# Shaping a minibinder against a protein adenylyltransferase

The target was a protein adenylyltransferase from Euryarchaeota.

Target sequence: MKEYQSIKSQVLALLERELPVLRERYGIKTIGIFGSVSRGEDTPESDLDIIYSFRPEMDTYDNLLDLGDFLEDLFQRKVDLVPEEWMSERFRASVMTEAIFCARERGTA

Starting binder sequence: SKEMIKIRIEIVKRLFPIIVKFQNIVLRQIIALQALVKALKESGAPKEEYDSAVRDLNDLYGIFQKLLDMYAMLERMLAEAKAAYAQ

Predicted starting complex, target first:
Amino acid sequence: MKEYQSIKSQVLALLERELPVLRERYGIKTIGIFGSVSRGEDTPESDLDIIYSFRPEMDTYDNLLDLGDFLEDLFQRKVDLVPEEWMSERFRASVMTEAIFCARERGTA
Amino acid sequence: SKEMIKIRIEIVKRLFPIIVKFQNIVLRQIIALQALVKALKESGAPKEEYDSAVRDLNDLYGIFQKLLDMYAMLERMLAEAKAAYAQ
């Protein structure tokens, strides 16, 4: 009765639902998942890997920790936040095959 | 106040594992791209393909250096906050 199911769909749905809060309160410009959850290969012990960017005026350590706390409360598991700008162009292209971004507004992808 | 300093200490401590995790992600990118650059050189790949890979690798070195600097900054912030708390 307790076969583990990937949280991929739940995470994506919750991120999309909360996108207005993420944009307005936390200054999120882009946000998505990658890693085992994005591939549907997660286990109960898997961290949730999130790739994000802030609007420049919101790019502070305090805001990053506040965002992390919000997401860990939302998802009830450890969240690892990775700034989008810390990937090379080539590596971003490779990761984009598994990364799934929420693109509610101006979503060009 | 000592309570505010204690909160700051805990905040800085929470940032360390985040920075280490990203260092590992960038390092894996560097290792993979170093292997690609080597393979392109050994295979005699077109110059443009080789130069593009080297450019990307150099960008990753810059990103990794920023992460090393951030880690060092966090160490300094923690030491200063602990010293302030002890007073």
């Amino acid at each position: 009765m307790k076969e583990y199911q990937s949280i991929k769909s739940q995470v994506l749905a919750l991120l999309e639902r909360e996108l207005p809060v993420l944009r307005e309160r936390y200054g999120i410009k882009t946000i998505g998942i990658f890693g085992s959850v994005s591939r549907g290969e997660d286990t109960p012990e898997s961290d949730l890997d999130i790739i994000y960017s802030f609007r420049p005026e919101m790019d502070t350590y305090d805001n990053l920790l506040d965002l992390g706390d919000f997401l860990e409360d939302l998802f009830q598991r450890k969240v690892d936040l990775v700034p989008e700008e810390w990937m090379s162009e080539r590596f971003r292209a490779s990761v984009m095959t598994e990364a799934i971004f929420c693109a509610r507004e101006r979503g060009t992808a | 106040s000592k309570e505010m300093i204690k909160i700051r200490i805990e905040i800085v401590k929470r940032l360390f594992p985040i920075i280490v995790k990203f260092q590992n992600i960038v390092l894996r990118q560097i290792i993979a791209l170093q292997a690609l650059v080597k393979a392109l050189k050994e295979s005699g790949a077109p110059k443009e393909e080789y130069d593009s890979a080297v450019r990307d690798l150099n960008d990753l070195y810059g990103i990794f250096q920023k992460l090393l600097d951030m880690y060092a900054m966090l160490e300094r912030m923690l030491a200063e906050a602990k010293a302030a708390y002890a007073q």

All structures and binding outcomes described here were predicted by computation, and none was measured in an experiment.

## Around target Tyr61, Arg90 and Phe91

The first variant carried M73D, in binder helix 2. The contacts of Met73 were unknown, because the starting design could not be placed reliably on the target. The substitution enhanced predicted affinity, and this variant became the current lead. Asp73 only grazed target Tyr61, too little contact to explain the gain.

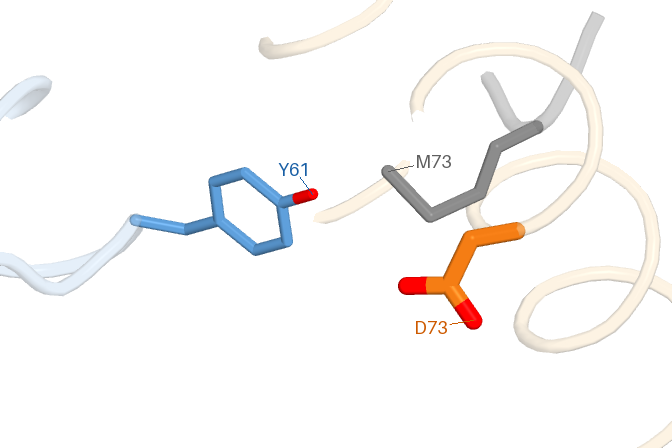
M73D beside target Tyr61, with the old side chain in gray, the new one in orange and the target in blue. Dashes in these pictures mark polar contacts in a single prediction; the text goes by what most predictions agree on, which may be fewer bonds.

In binder helix 1, I25F replaced an isoleucine that rested against target Val82. The mutation probably improved binding, according to the prediction, and was carried forward. Phe25 kept that contact and also reached target Met87 and Phe91, suggesting that the ring covered more of this nonpolar patch. Binder Asp56 shifted its packing from target Arg90 to Ser88.

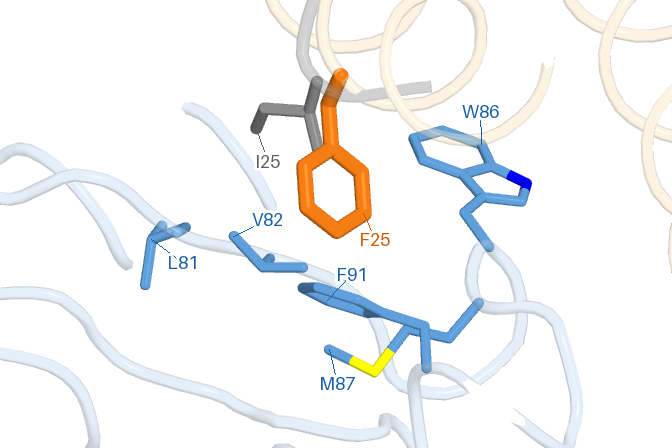
I25F among target Leu81, Val82, Trp86, Met87 and Phe91.

E49D shortened a helix 2 glutamate that brushed target Arg90. The variant's computed affinity was maintained, and the current lead stayed unchanged. Asp49 had no lasting contact with the target, while binder Leu33 settled against target Arg90. Position 49 seemed too peripheral to matter much.

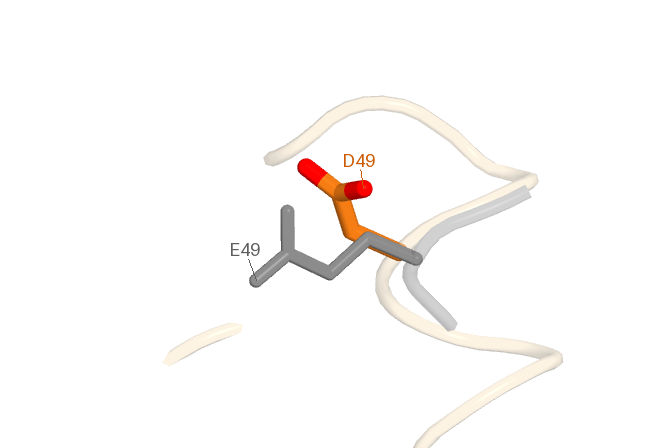
E49D on the binder, with no target residue near enough to be drawn.

F25P put proline in place of the binder ring that lay against target Val82, Met87 and Phe91. Here the mutation sharply lowered predicted binding and was dropped. The binder no longer had a dependable placement. Proline lacks a backbone amide hydrogen, so it probably disturbed helix 1 as well as giving up the ring's packing.

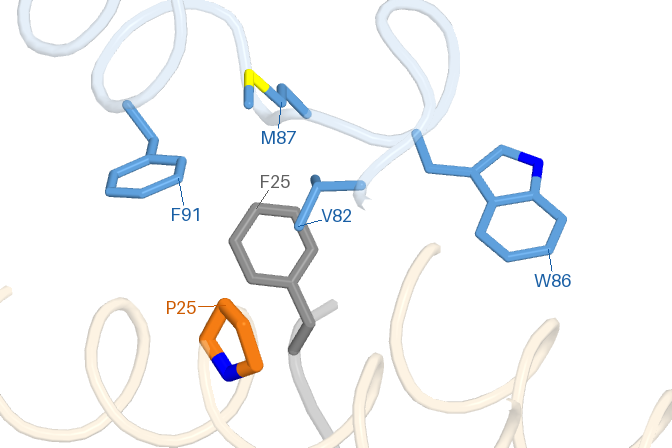
F25P with target Val82, Trp86, Met87 and Phe91.

## The target helix from Tyr61 to Asp69

L15F enlarged a helix 1 leucine nestled against target Tyr61 and Leu65. Modelled binding by this variant trailed far behind that of the current lead, and no clear bound arrangement emerged. Although both side chains are hydrophobic, a broad, rigid ring may not have fitted where leucine did.

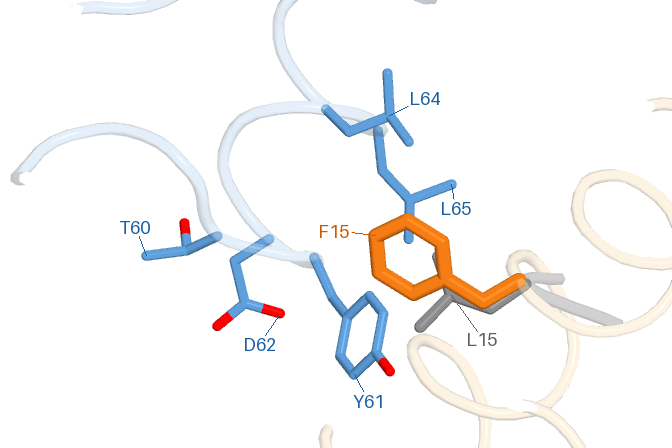
L15F overlaid on the earlier design's pose, near target Tyr61, Leu64 and Leu65.

The next variant was R14F+L15Y+D56R. Binder Arg14 had lain against target Leu65 and formed a salt bridge with Asp69, while binder Leu15 touched target Tyr61 and Leu65. Binder Asp56 had contacted target Ser88 and held target Arg90 through a salt bridge and a backbone hydrogen bond. The combination was likely a major setback for predicted binding and was discarded. Its position on the target was unresolved. Lost charge pairs or another ring at position 15 could have been responsible, but their effects could not be separated.

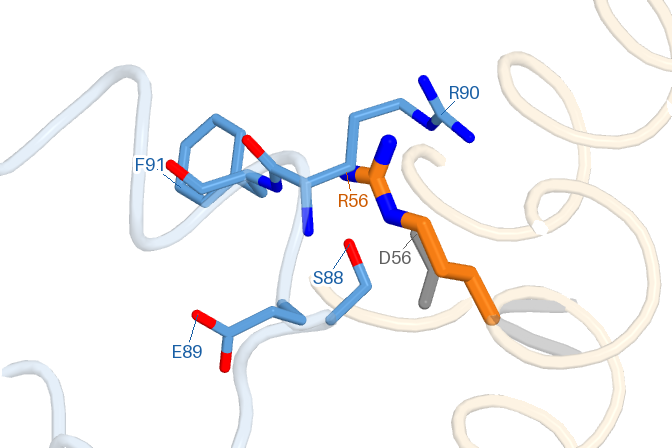
D56R overlaid on the earlier design's pose, beside target Ser88, Glu89, Arg90 and Phe91.

I19E introduced a charge where binder Ile19 lightly touched target Tyr61. The substitution reduced predicted affinity and was not kept. Glu19 made no consistent target contact, and binder Ile11 lost its packing against target Leu65. The isoleucine may have helped seat this stretch of helix 1 despite making little direct contact.

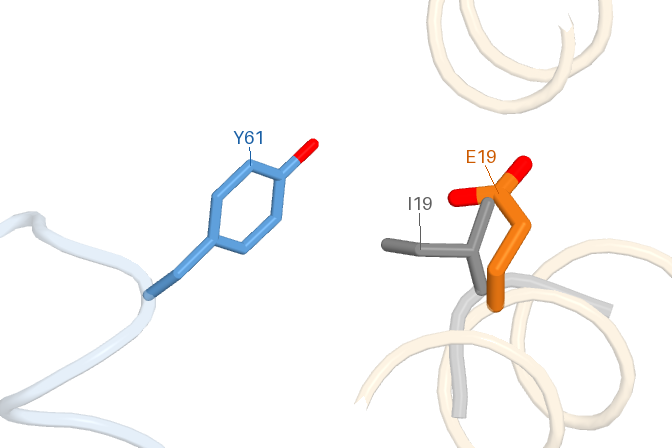
I19E next to target Tyr61.

## Along binder helix 1

L33I changed the branching of a binder side chain that just reached target Arg90. In the prediction it probably made no difference to binding, so Leu33 stayed. Ile33 touched the same arginine just as lightly, consistent with an edge position that tolerated a similar side chain.

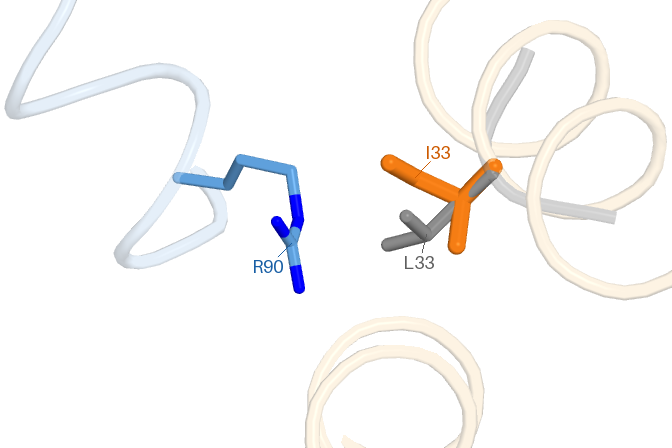
L33I next to target Arg90.

I11Y+L33P+D56R altered binder Ile11, which leaned on target Leu65, and binder Leu33, which skimmed target Arg90. It also reversed the charge of binder Asp56, the partner of target Ser88 and Arg90. The variant's computed affinity decreased steeply, and it was set aside. No trustworthy complex was obtained. A proline within a helix and a positive charge facing target Arg90 were both plausible causes, though none of these mutations was tested alone.

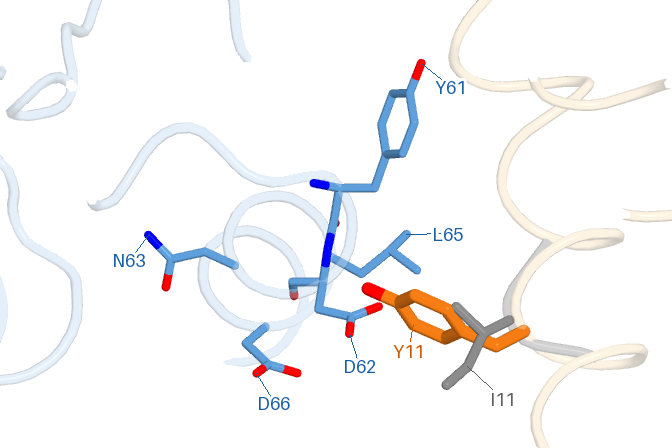
I11Y overlaid on the earlier design's pose, near target Tyr61, Asp62, Leu65 and Asp66.

V26L lengthened a binder valine in faint contact with target Trp86. Here the mutation lowered predicted binding, and valine was retained. Leu26 still only grazed the tryptophan, while binder Asp56 lost its packing against target Ser88. The added bulk may have nudged the binder away from that loop.

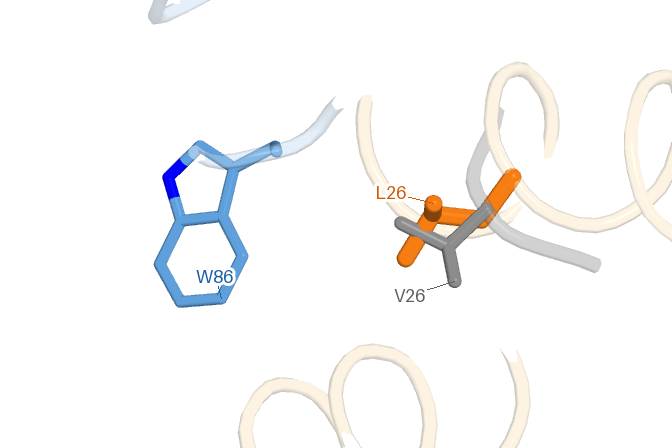
V26L beside target Trp86.

R14M+K21E+L33K changed binder Arg14, the partner of target Leu65 and Asp69, and binder Leu33, at the fringe of target Arg90. It also replaced binder Lys21, which paired with target Asp80 while sitting near the like charge of target Lys78. Predicted binding fell far short of the current lead's, and the binder found no well-defined position. Removing both salt bridges and facing target Asp80 with another acid could account for this, although no single mutation could be blamed.

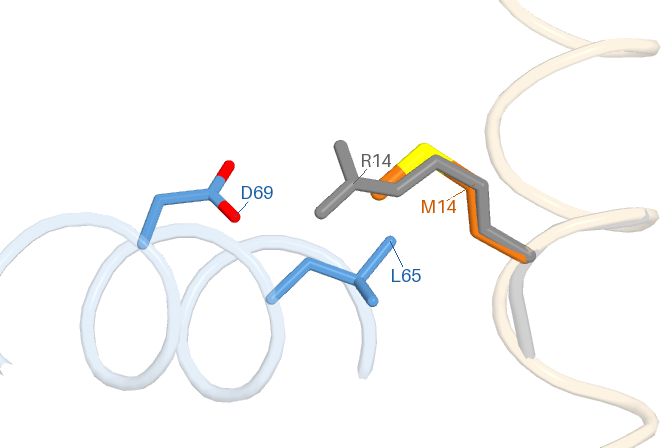
R14M overlaid on the earlier design's pose, with target Leu65 and Asp69.

I11W+L15K+L36E replaced nonpolar binder residues: Ile11 had touched target Leu65, Leu15 target Tyr61 and Leu65, and Leu36 target Arg90. The set was likely a large setback in computed affinity and was rejected. Yet salt bridges appeared between binder Lys15 and target Asp69, and between binder Glu36 and target Arg90. Binder Trp11 merely brushed target Asp62 and Asp66, binder Arg14 came off target Leu65, and binder Phe22 moved from target Pro83 to Leu81. The new charge pairs apparently could not compensate for the disturbed packing.

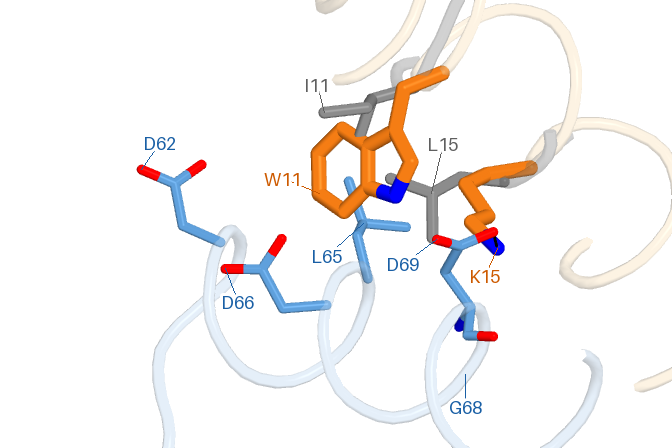
L15K and I11W near target Asp62, Leu65, Asp66 and Asp69, with the old binder overlaid on the new pose.

R14M+I18F+L67Y again removed the binder arginine that met target Leu65 and Asp69. It also put rings at binder Ile18, which skimmed target Leu64 and Leu65, and binder Leu67, which pressed on target Trp86. Together the substitutions greatly reduced predicted affinity and were not adopted. The bound geometry was too uncertain to show contacts, so crowding and the missing salt bridge remained only possible explanations.

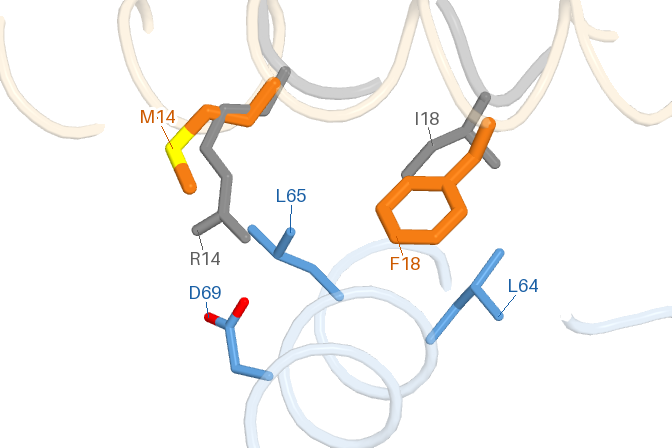
R14M and I18F with target Leu64, Leu65 and Asp69.

## The acidic residues around target Leu65

I11R placed a long, positive side chain where binder Ile11 met target Leu65. By the prediction it probably improved binding greatly, and it joined M73D+I25F in the current lead. Arg11 preserved the packing, formed salt bridges with target Asp62 and Asp66, and hydrogen-bonded to the Asp62 backbone. Arginine seemed to suit both parts of this site, its stem covering the leucine and its tip reaching the acids. Hydrogen bonds also appeared from binder Gln29 to target Ser88 and between binder Asp73 and target Tyr61.

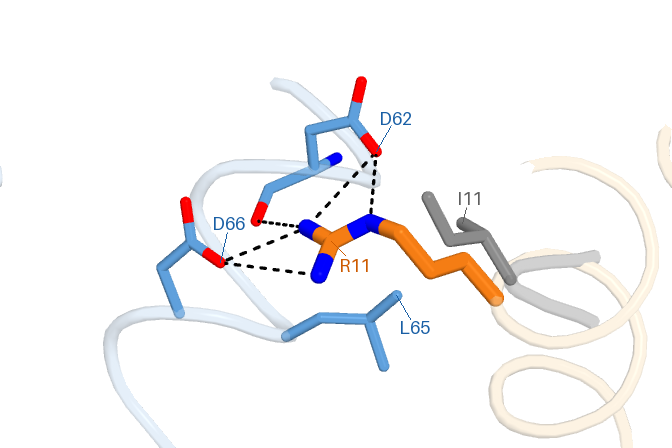
I11R with target Asp62, Leu65 and Asp66.

One helical turn along, R14Y replaced the binder arginine that lay across target Leu65 and paired with Asp69. The variant's predicted affinity decreased, so Arg14 remained. Tyr14 had no salt bridge and scarcely reached the leucine, suggesting that this site also favored a flexible stem with a positive tip.

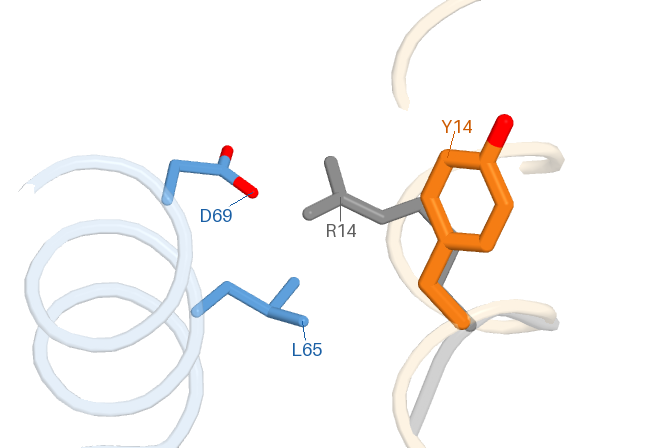
R14Y with target Leu65 and Asp69.

## The target strand and loop from Asp80 to Ser88

L15I+Q29I+L60Q changed binder Leu15, which sat on target Tyr61 and Leu65, and binder Leu60, which sat on target Ser88. It also replaced binder Gln29, which touched target Phe91 and hydrogen-bonded to the target's Ser88 side chain and Trp86 and Ser88 backbone. Here the mutations lowered modelled binding substantially and were abandoned. Ile15 and Ile29 kept the packing partners of their predecessors, and binder Gln60 took over the loop hydrogen bonds. Binder Asp56 gained packing against target Arg90, while binder Asp73 lost its bond to target Tyr61. These modest changes did not readily explain so large a drop.

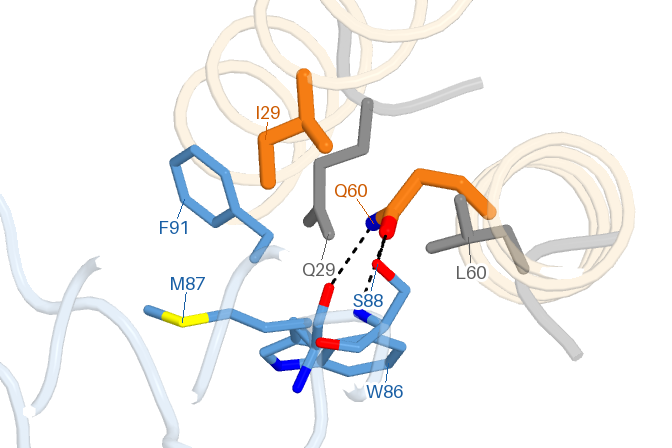
Q29I and L60Q beside target Trp86, Met87, Ser88 and Phe91.

K21Y removed the binder lysine that paired with target Asp80 close to target Lys78. Predicted binding resembled that of the current lead, which kept its lysine. Tyr21 rested against target Asp80. New packing and relief from charge repulsion may have offset the lost salt bridge.

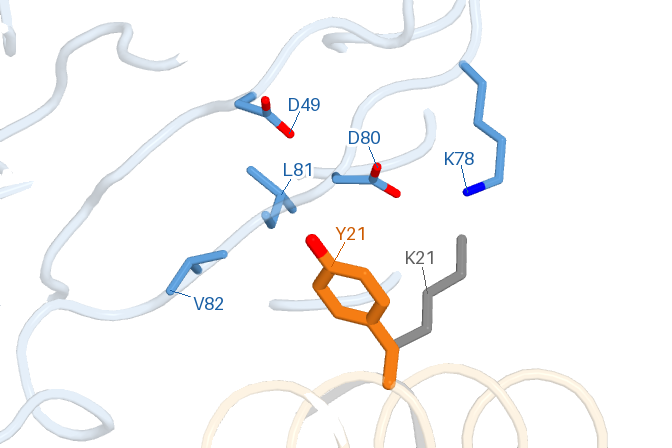
K21Y among target Asp49, Lys78, Asp80, Leu81 and Val82.

F25L+I63K+K66R involved both binder helices. In the current lead, Phe25 contacted target Val82, Trp86, Met87 and Phe91, while binder Ile63 and Lys66 lay against target Trp86. The combination was likely an improvement in predicted binding and was kept. Leu25 retained contact with target Trp86 and Phe91, and binder Gln29 now reached target Met87. Binder Lys63 and Arg66 both stayed against the tryptophan while engaging target Glu85, the lysine through a backbone hydrogen bond and the arginine through a salt bridge. Those polar contacts may have outweighed the smaller footprint at position 25, but no mutation was isolated.

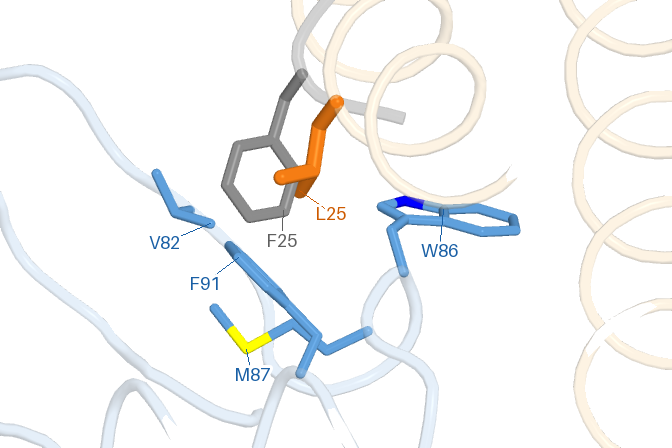
F25L with target Val82, Trp86, Met87 and Phe91.

## The whole interface

The best design in the series carried I11R+I25L+I63K+K66R+M73D relative to the start. It ranked far above the starting design in predicted binding, and its interface was modelled with confidence.

Final binder sequence: SKEMIKIRIERVKRLFPIIVKFQNLVLRQIIALQALVKALKESGAPKEEYDSAVRDLNDLYGKFQRLLDMYADLERMLAEAKAAYAQ

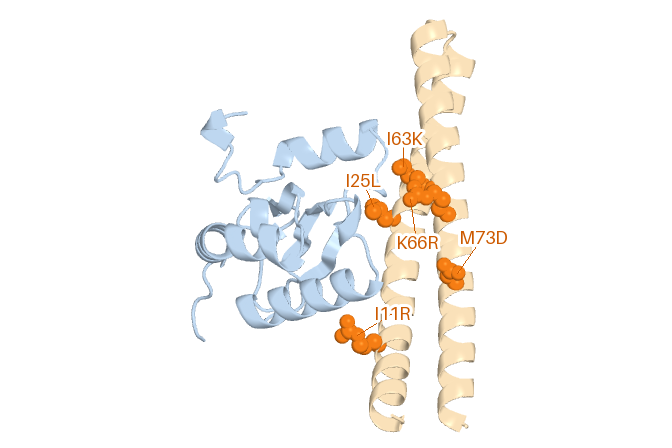
The final complex, with the target in pale blue, the binder in pale orange and side chains that differ from the start as orange spheres.

The predictions favored a nonpolar center bordered by matched charges. Binder Leu15, Met70, Leu74 and Met77 covered target Tyr61, while binder Phe22, Leu25, Val26, Leu67 and Met70 gathered around target Trp86. Binder position 25 called for a hydrophobic side chain reaching target Phe91, either phenylalanine or, in the final combination, leucine.

At the border, the preference was for long, positive side chains that could pack and make polar contacts at once. Arginine suited binder positions 11 and 14, crossing target Leu65 toward Asp62, Asp66 and Asp69, and binder Lys63 and Arg66 similarly joined target Trp86 to Glu85. Binder Gln29 supplied hydrogen bonds to the target loop, and binder Asp56 offered a negative charge to target Arg90. Binder positions 21, 33 and 49 tolerated the single mutations tried.

The predictions disfavored proline in binder helix 1, aromatic rings at positions 14 and 15, glutamate at 19 and a larger side chain at 26. Charge reversals at binder positions 21 and 56 also appeared unfavorable, though they were seen only in combinations. Added salt bridges accompanied better predicted binding when the packing on target Leu65 and Trp86 was preserved.